Target, an AfsR/SARP family transcriptional regulator from Actinomycetes: MPEWSDNEWVLIEQEQYHQLRLYALEAMARRLTAAGRHGEAVAAALSAVRAEPLRESAHRVLIDAHLAAGNRAAAQRQYEQCRRILLDELGLEPSDTLRRLVPHPTTR

Starting minibinder: MIDDIDDEDDEIILKLFEKMDDDTAKAYFKNFKKNNPEILEFLYEVVKKEIEKGNPKLIRILILLKEV

A model of the two together, with the target as the first chain:
Amino acid sequence: MPEWSDNEWVLIEQEQYHQLRLYALEAMARRLTAAGRHGEAVAAALSAVRAEPLRESAHRVLIDAHLAAGNRAAAQRQYEQCRRILLDELGLEPSDTLRRLVPHPTTR
Amino acid sequence: MIDDIDDEDDEIILKLFEKMDDDTAKAYFKNFKKNNPEILEFLYEVVKKEIEKGNPKLIRILILLKEV
Repeated sequence: MPEWSDNEWVLIEQEQYHQLRLYALEAMARRLTAAGRHGEAVAAALSAVRAEPLRESAHRVLIDAHLAAGNRAAAQRQYEQCRRILLDELGLEPSDTLRRLVPHPTTR
Repeated sequence: MIDDIDDEDDEIILKLFEKMDDDTAKAYFKNFKKNNPEILEFLYEVVKKEIEKGNPKLIRILILLKEV
């Protein structure tokens, strides 16, 4: 039987803590957006973006919160921030799912 | 895997807490209370909803939420 203290599990608990916090913040942002509580939705989504700036799903809930608030300029700025971070850090374009959230010319 | 977060976020979160011992779960709740108290309000809503559906295993988690 292992006599593991909480300190021996710290690295595993920190990873689980980050995952749990991300899930909760994103789920909260979706609920608050649907309830029309836009300032709180933006705050929860911003916390998720700060926790993992390379995670598209966090940017997605933030863009959705801005769009639901009628803040199309803020949504566009957030998409551009996500695009810049993904290109700078990973050399990747955002997914089509994320790109479709903001208006853009539909010319080919 | 965690790719199922879109439609079942509530279920994933509750399973993680169900697997924790009481001291670990309370440590998370205390950190949330200090840094993101809105997460505790969210967890209250989710846990109460699931208890009303007939998931009595979650009564333990509700008690721990009230203790912090």

Every structure and binding effect described here is a computed prediction, however plausible, and none is measured.

## Step 1: Positions 6 and 38

What happens when the binder loses two negative charges through p.Asp6Asn and p.Glu38Ala? Predicted affinity holds level, so the starting design remains the baseline. In the binder's opening loop, Asp6 only grazes target Arg30, while Asn6 rests against target Arg31. In helix 3, the short Ala38 gives up most of the contact with target Met28. Small gains and losses may cancel.

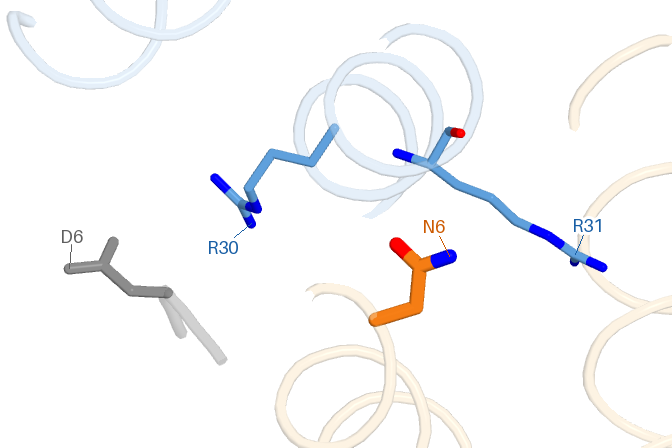
The p.Asp6Asn replacement near target Arg30 and Arg31, with the old binder overlaid on the new pose: old side chain gray, new orange, target residues blue. Here and below, any dashes link polar atoms that lie close in one sampled model; the text goes by what most predictions agree on, which may be fewer bonds.

## Step 2: Positions 16 and 42

How do p.Leu16Met and p.Phe42Leu fare? The prediction is essentially unchanged, and neither is kept. In helix 1, methionine covers target Leu20 as leucine does. In helix 3, Leu42 retains target Met28 and Arg31 while trading target Ala27 for Ala24. Both replacements stay hydrophobic, which probably explains the tolerance.

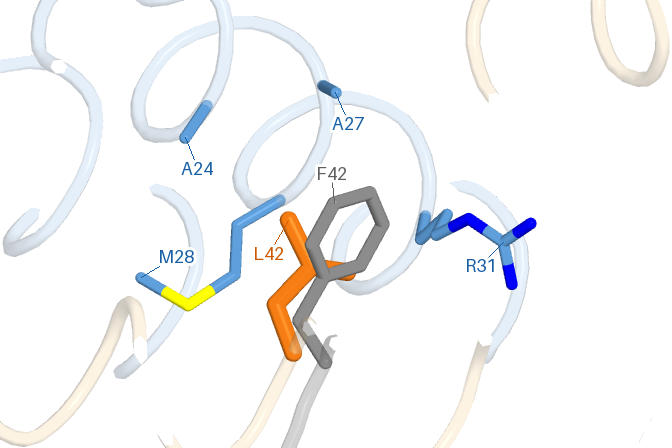
p.Phe42Leu beside target Ala24, Ala27, Met28 and Arg31.

## Step 3: Positions 12 and 31

What follows from p.Ile12Val with p.Asn31Arg? The pair comes out ahead in the prediction and becomes the baseline. Val12, in helix 1, still touches target Tyr23. Binder Arg31, in helix 2, loses asparagine's hydrogen bond to target Tyr17 but keeps lying against it. Elsewhere, binder Asp9 gains a hydrogen bond to target Tyr23, and binder Asn36 meets target Arg21. Neither replacement can be credited alone.

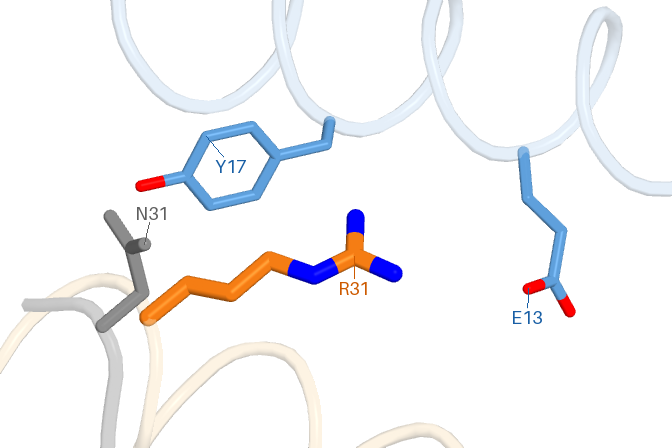
p.Asn31Arg with target Glu13 and Tyr17.

## Step 4: Positions 6 and 38

Does acid length matter in p.Asp6Glu and p.Glu38Asp? The predicted effect is negative, and both are dropped. Glu6 loses the loop's contact with target Arg31, and binder Asp9 stops packing against target Tyr23, while Asp38 still reaches target Met28. With charge unchanged, geometry is the likelier cause.

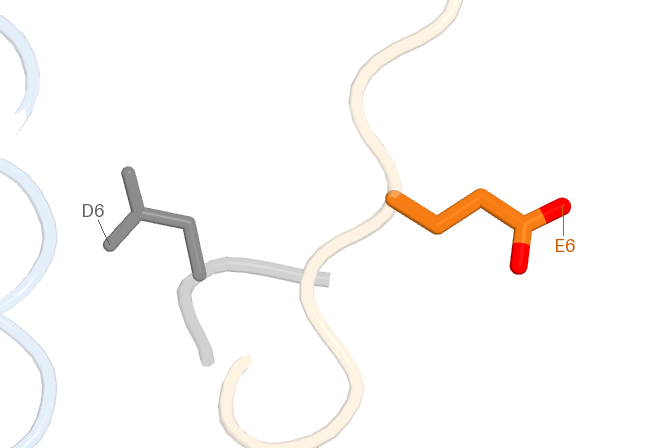
p.Asp6Glu, with the old binder overlaid on the new pose and no target residue close enough to draw.

## Step 5: Positions 9 and 31

What do p.Asp9Glu and p.Arg31Met do together? Predicted affinity rises, and both enter the baseline. Glu9, in helix 1, keeps the salt bridge to target Arg30 and the packing against Tyr23, but loses the hydrogen bond to that tyrosine and contact with target Ala27. Met31 leans on target Tyr17 as arginine does, and binder Asn35 gains a hydrogen bond there. These exchanges do not clearly explain the gain.

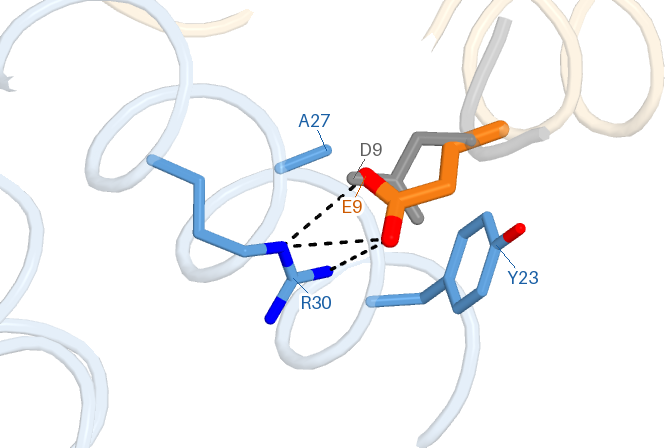
p.Asp9Glu with target Tyr23, Ala27 and Arg30.

## Step 6: Positions 16, 27 and 31

How does the combination of p.Leu16Met, p.Ala27Arg and p.Met31Arg compare? It scores far above the baseline in the prediction and replaces it. In helix 2, binder Ala27 has no steady contact, whereas Arg27 forms a salt bridge with target Glu13. Met16 touches target Gln16 as well as Leu20, and the restored Arg31 stays on target Tyr17. The new charge pair is a plausible contributor, though it is not tested alone.

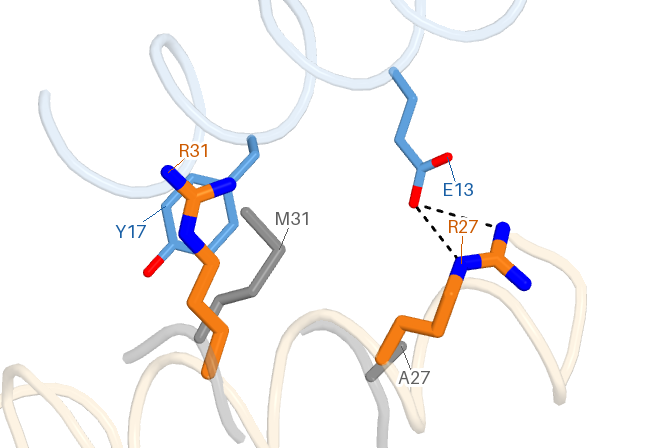
p.Met31Arg and p.Ala27Arg with target Glu13 and Tyr17.

## Step 7: Positions 7 and 42

What is the effect of p.Asp7Glu with p.Phe42Ser? Predicted affinity falls sharply, and both are discarded. In the loop, Glu7 loses aspartate's salt bridge to target Arg30. Phe42 spans target Ala24, Ala27, Met28 and Arg31, but Ser42 manages only contact with Met28 and a hydrogen bond to Arg31. A small polar residue probably leaves this largely nonpolar patch poorly covered, though the lost bridge may also count.

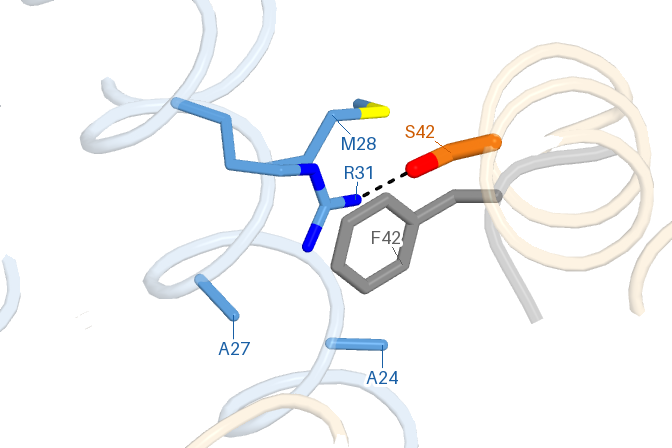
p.Phe42Ser beside target Ala24, Ala27, Met28 and Arg31.

## Step 8: Positions 28 and 42

What happens when p.Tyr28Gln and p.Phe42Leu remove two aromatic rings? The computed effect is neutral, and the baseline stands. In helix 2, Gln28 preserves tyrosine's hydrogen bond to the target's Glu13 backbone and its contact with Tyr17, but lets go of target Gln16. Leu42 covers the same target residues as phenylalanine, suggesting that this patch needs hydrophobic bulk more than a ring.

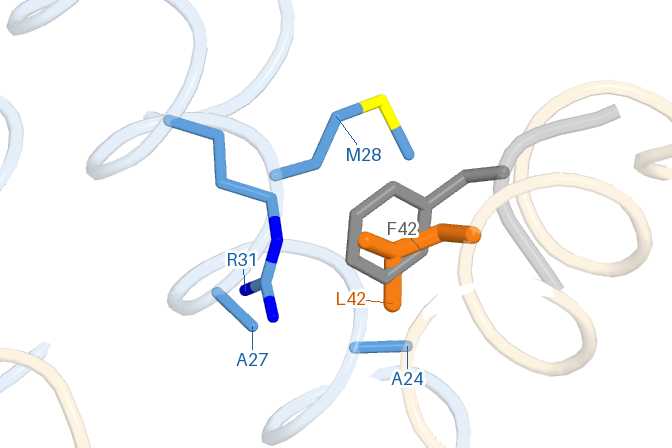
p.Phe42Leu with target Ala24, Ala27, Met28 and Arg31.

## Step 9: Positions 12 and 32

How does the binder respond to p.Val12Ala and p.Phe32Val? It comes out far behind in the prediction, and both are rejected. In the baseline, Val12 touches target Tyr23, and Phe32, in helix 2, spans target Tyr17, Leu20 and Arg21. The variant has no reliable pose, so its contacts cannot be read. Shrinking both side chains plausibly removes essential packing.

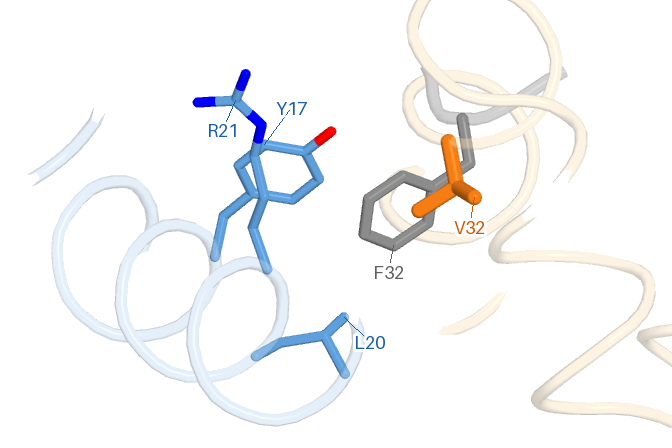
p.Phe32Val near target Tyr17, Leu20 and Arg21.

## Step 10: Positions 3 and 36

What comes of p.Asp3Val and p.Asn36Asp? The pair is computed to be favorable and is carried forward. Binder position 3, in the opening loop, has no steady contact either way. In the loop after helix 2, Asn36 merely brushes target Tyr17 and Arg21, while Asp36 forms a salt bridge with that arginine. Adding a complementary charge at similar size is the likelier explanation.

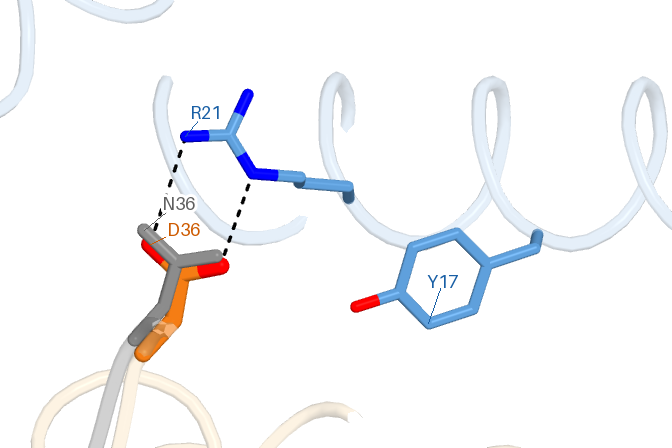
p.Asn36Asp with target Tyr17 and Arg21.

## Step 11: Positions 7, 28 and 42

What if p.Asp7Thr accompanies p.Tyr28Gln and p.Phe42Leu? The predicted effect is positive, and all three join the baseline. Asp7 has no steady partner at this stage, whereas Thr7 settles against target Arg30, and binder Val3 gains contact with target Ala35. Gln28 keeps only target Tyr17, and Leu42 holds target Ala24, Met28 and Arg31. Those two replacements are neutral in step 8, which points toward threonine, although the baseline has since changed.

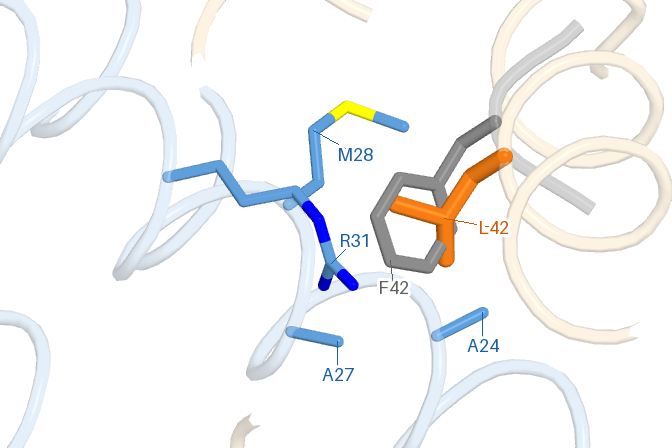
p.Phe42Leu against target Ala24, Ala27, Met28 and Arg31.

## Step 12: Positions 8 and 17

How do p.Glu8Asp and p.Phe17Trp, both in helix 1, perform? They are computed to be strongly unfavorable and are not kept. Neither acid steadily touches the target, and Trp17 meets target Leu20 as phenylalanine does. However, binder Val3 loses target Ala35, and binder Ile5 loses its packing and backbone hydrogen bond to target Arg31. The bulkier ring, or aspartate's weaker helix preference, may shift the opening loop.

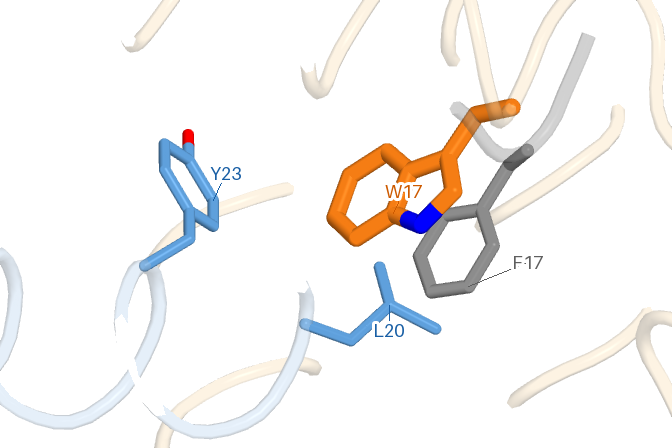
p.Phe17Trp with target Leu20 and Tyr23.

## Step 13: Positions 28, 36 and 46

What do p.Gln28His, p.Asp36Glu and p.Val46Ile change? Predicted affinity stays about the same, as does the baseline. His28 adds contact with target Glu13 and a hydrogen bond to target Gln16. Glu36 preserves the bridge to target Arg21, and Ile46, in helix 3, skims target Arg31 just as valine does. The added contacts bring no evident benefit.

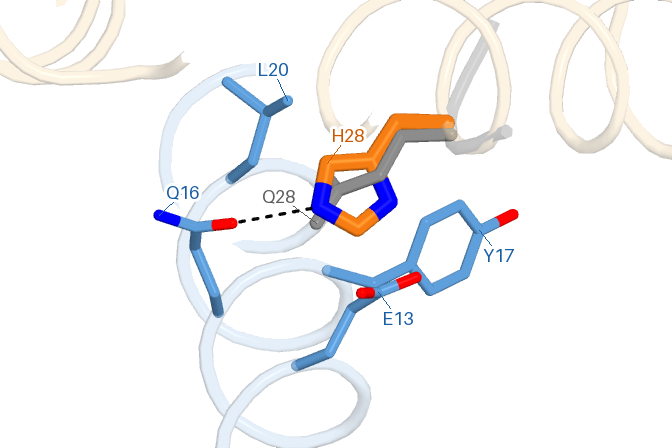
p.Gln28His among target Glu13, Gln16, Tyr17 and Leu20.

## Step 14: Positions 2 and 5

How does the opening loop take p.Ile2Phe and p.Ile5Val? The prediction shows a tie, so neither is adopted. Phe2 leaves isoleucine's partners, target Ala35 and Arg37, for target Met28, Arg31 and Leu32. Val5 maintains the packing and backbone hydrogen bond to target Arg31. Binder Glu9 loses its bridge to target Arg30, perhaps offsetting any gain.

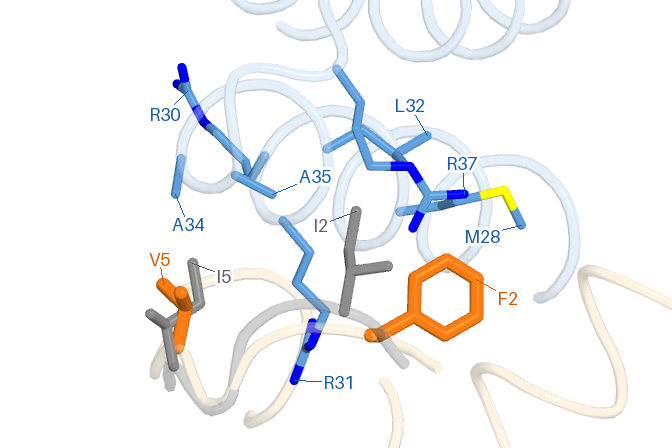
p.Ile2Phe and p.Ile5Val near target Met28, Arg31, Leu32, Ala35 and Arg37.

## Step 15: Positions 2, 5 and 35

What results from p.Ile2Asn, p.Ile5Val and p.Asn35Asp? The computed effect is negligible, leaving the baseline in place. Asn2 has no steady contact, and Val5 retains only its backbone hydrogen bond to target Arg31. In helix 2, Asp35 hardly reaches target Tyr17, like the asparagine before it. The packing of binder Ile2 therefore appears dispensable.

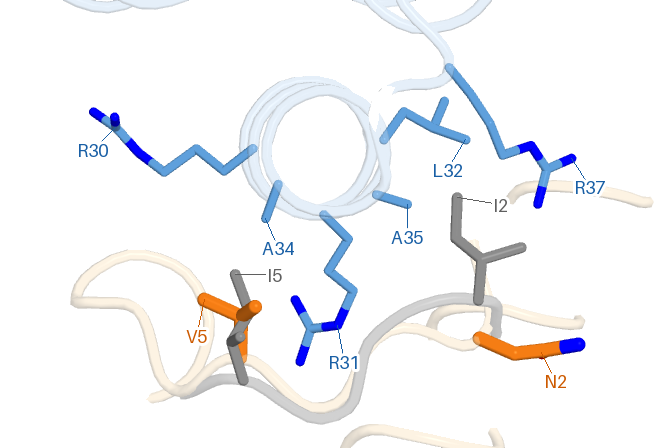
p.Ile5Val and p.Ile2Asn near target Arg30, Arg31, Ala35 and Arg37.

## Step 16: Positions 23 and 31

Do the charge-preserving p.Asp23Glu and p.Arg31Lys matter in helix 2? Predicted affinity is about level, and neither is retained. Binder position 23 stays clear of the target, while Lys31 lies against target Tyr17 as arginine does. Either long side chain seems able to cover the ring.

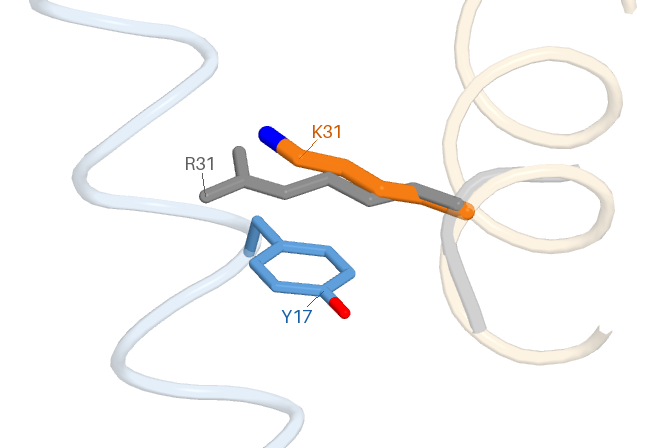
p.Arg31Lys with target Tyr17.

## Step 17: Positions 27, 38 and 46

Where do p.Arg27Gln, p.Glu38Lys and p.Val46Thr leave the design? It scores below the baseline in the prediction and is set aside. Neutral Gln27 loses the salt bridge to target Glu13, Lys38 loosens contact with target Met28, and Thr46 remains marginal to target Arg31. Binder Ile13 and Leu43 also lose target Leu20. The missing bridge fits step 6, but the blame cannot be assigned to one replacement.

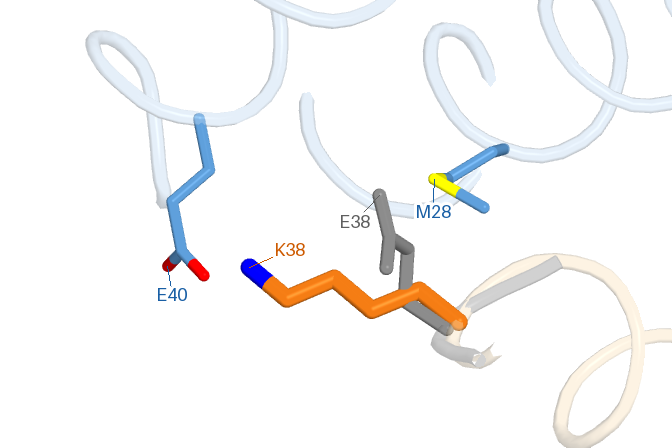
p.Glu38Lys near target Met28 and Glu40.

## Step 18: Positions 5 and 28

What do p.Ile5Leu and p.Gln28Arg bring? The predicted effect is neutral, and the baseline is unchanged. Leu5 keeps its hold on target Arg31 and adds Arg30. Arg28 still touches target Tyr17 and gains a salt bridge to Glu13 and a hydrogen bond to Gln16. Binder Arg27 already pairs with that glutamate, so a second partner may add little.

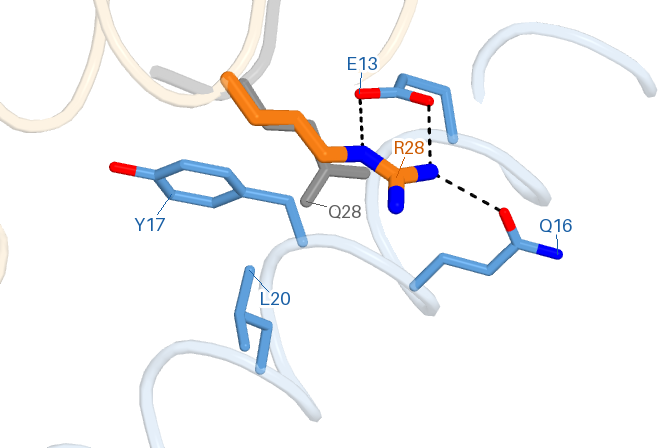
p.Gln28Arg among target Glu13, Gln16, Tyr17 and Leu20.

## What the target favors

The best design comes from step 11, with a confidently modelled interface and a predicted affinity far above the start: MIVDIDTEEDEVILKMFEKMDDDTAKRQFKRFKKNDPEILELLYEVVKKEIEKGNPKLIRILILLKEV

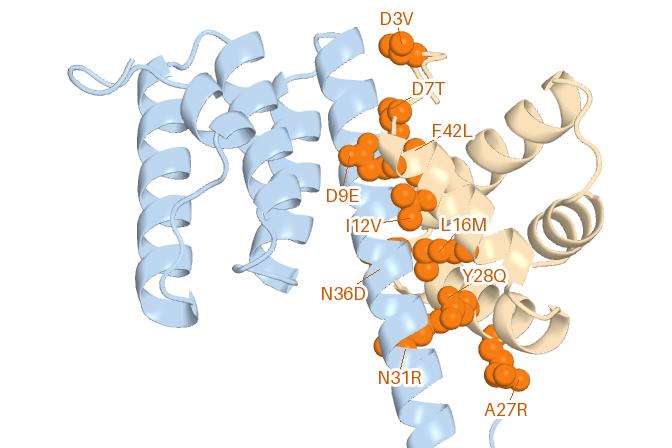
The final complex, with target pale blue, binder pale orange and side chains that differ from the start as orange spheres.

The predictions favor hydrophobic coverage of the target's helical face from Tyr17 to Met28. Binder Ile13, Met16, Phe17, Phe32 and Leu43 surround target Leu20, while Val12 meets target Tyr23. Binder position 42 suits leucine or phenylalanine over target Ala24 and Met28, and position 31 accepts a long side chain against target Tyr17.

Around this core, the predictions favor complementary charges: binder Arg27 for target Glu13, an acid at 36 for target Arg21, and binder Glu9 and Asp10 for target Arg30 and Arg31. Binder positions 2, 5 and 28 are permissive, and extra contacts there bring no clear predicted gain.

The changes to avoid, each seen only alongside others, are shrinking binder positions 12 and 32, placing serine at 42, enlarging Phe17 to tryptophan, removing the charge at 27, and lengthening the loop aspartates at 6 or 7 to glutamate.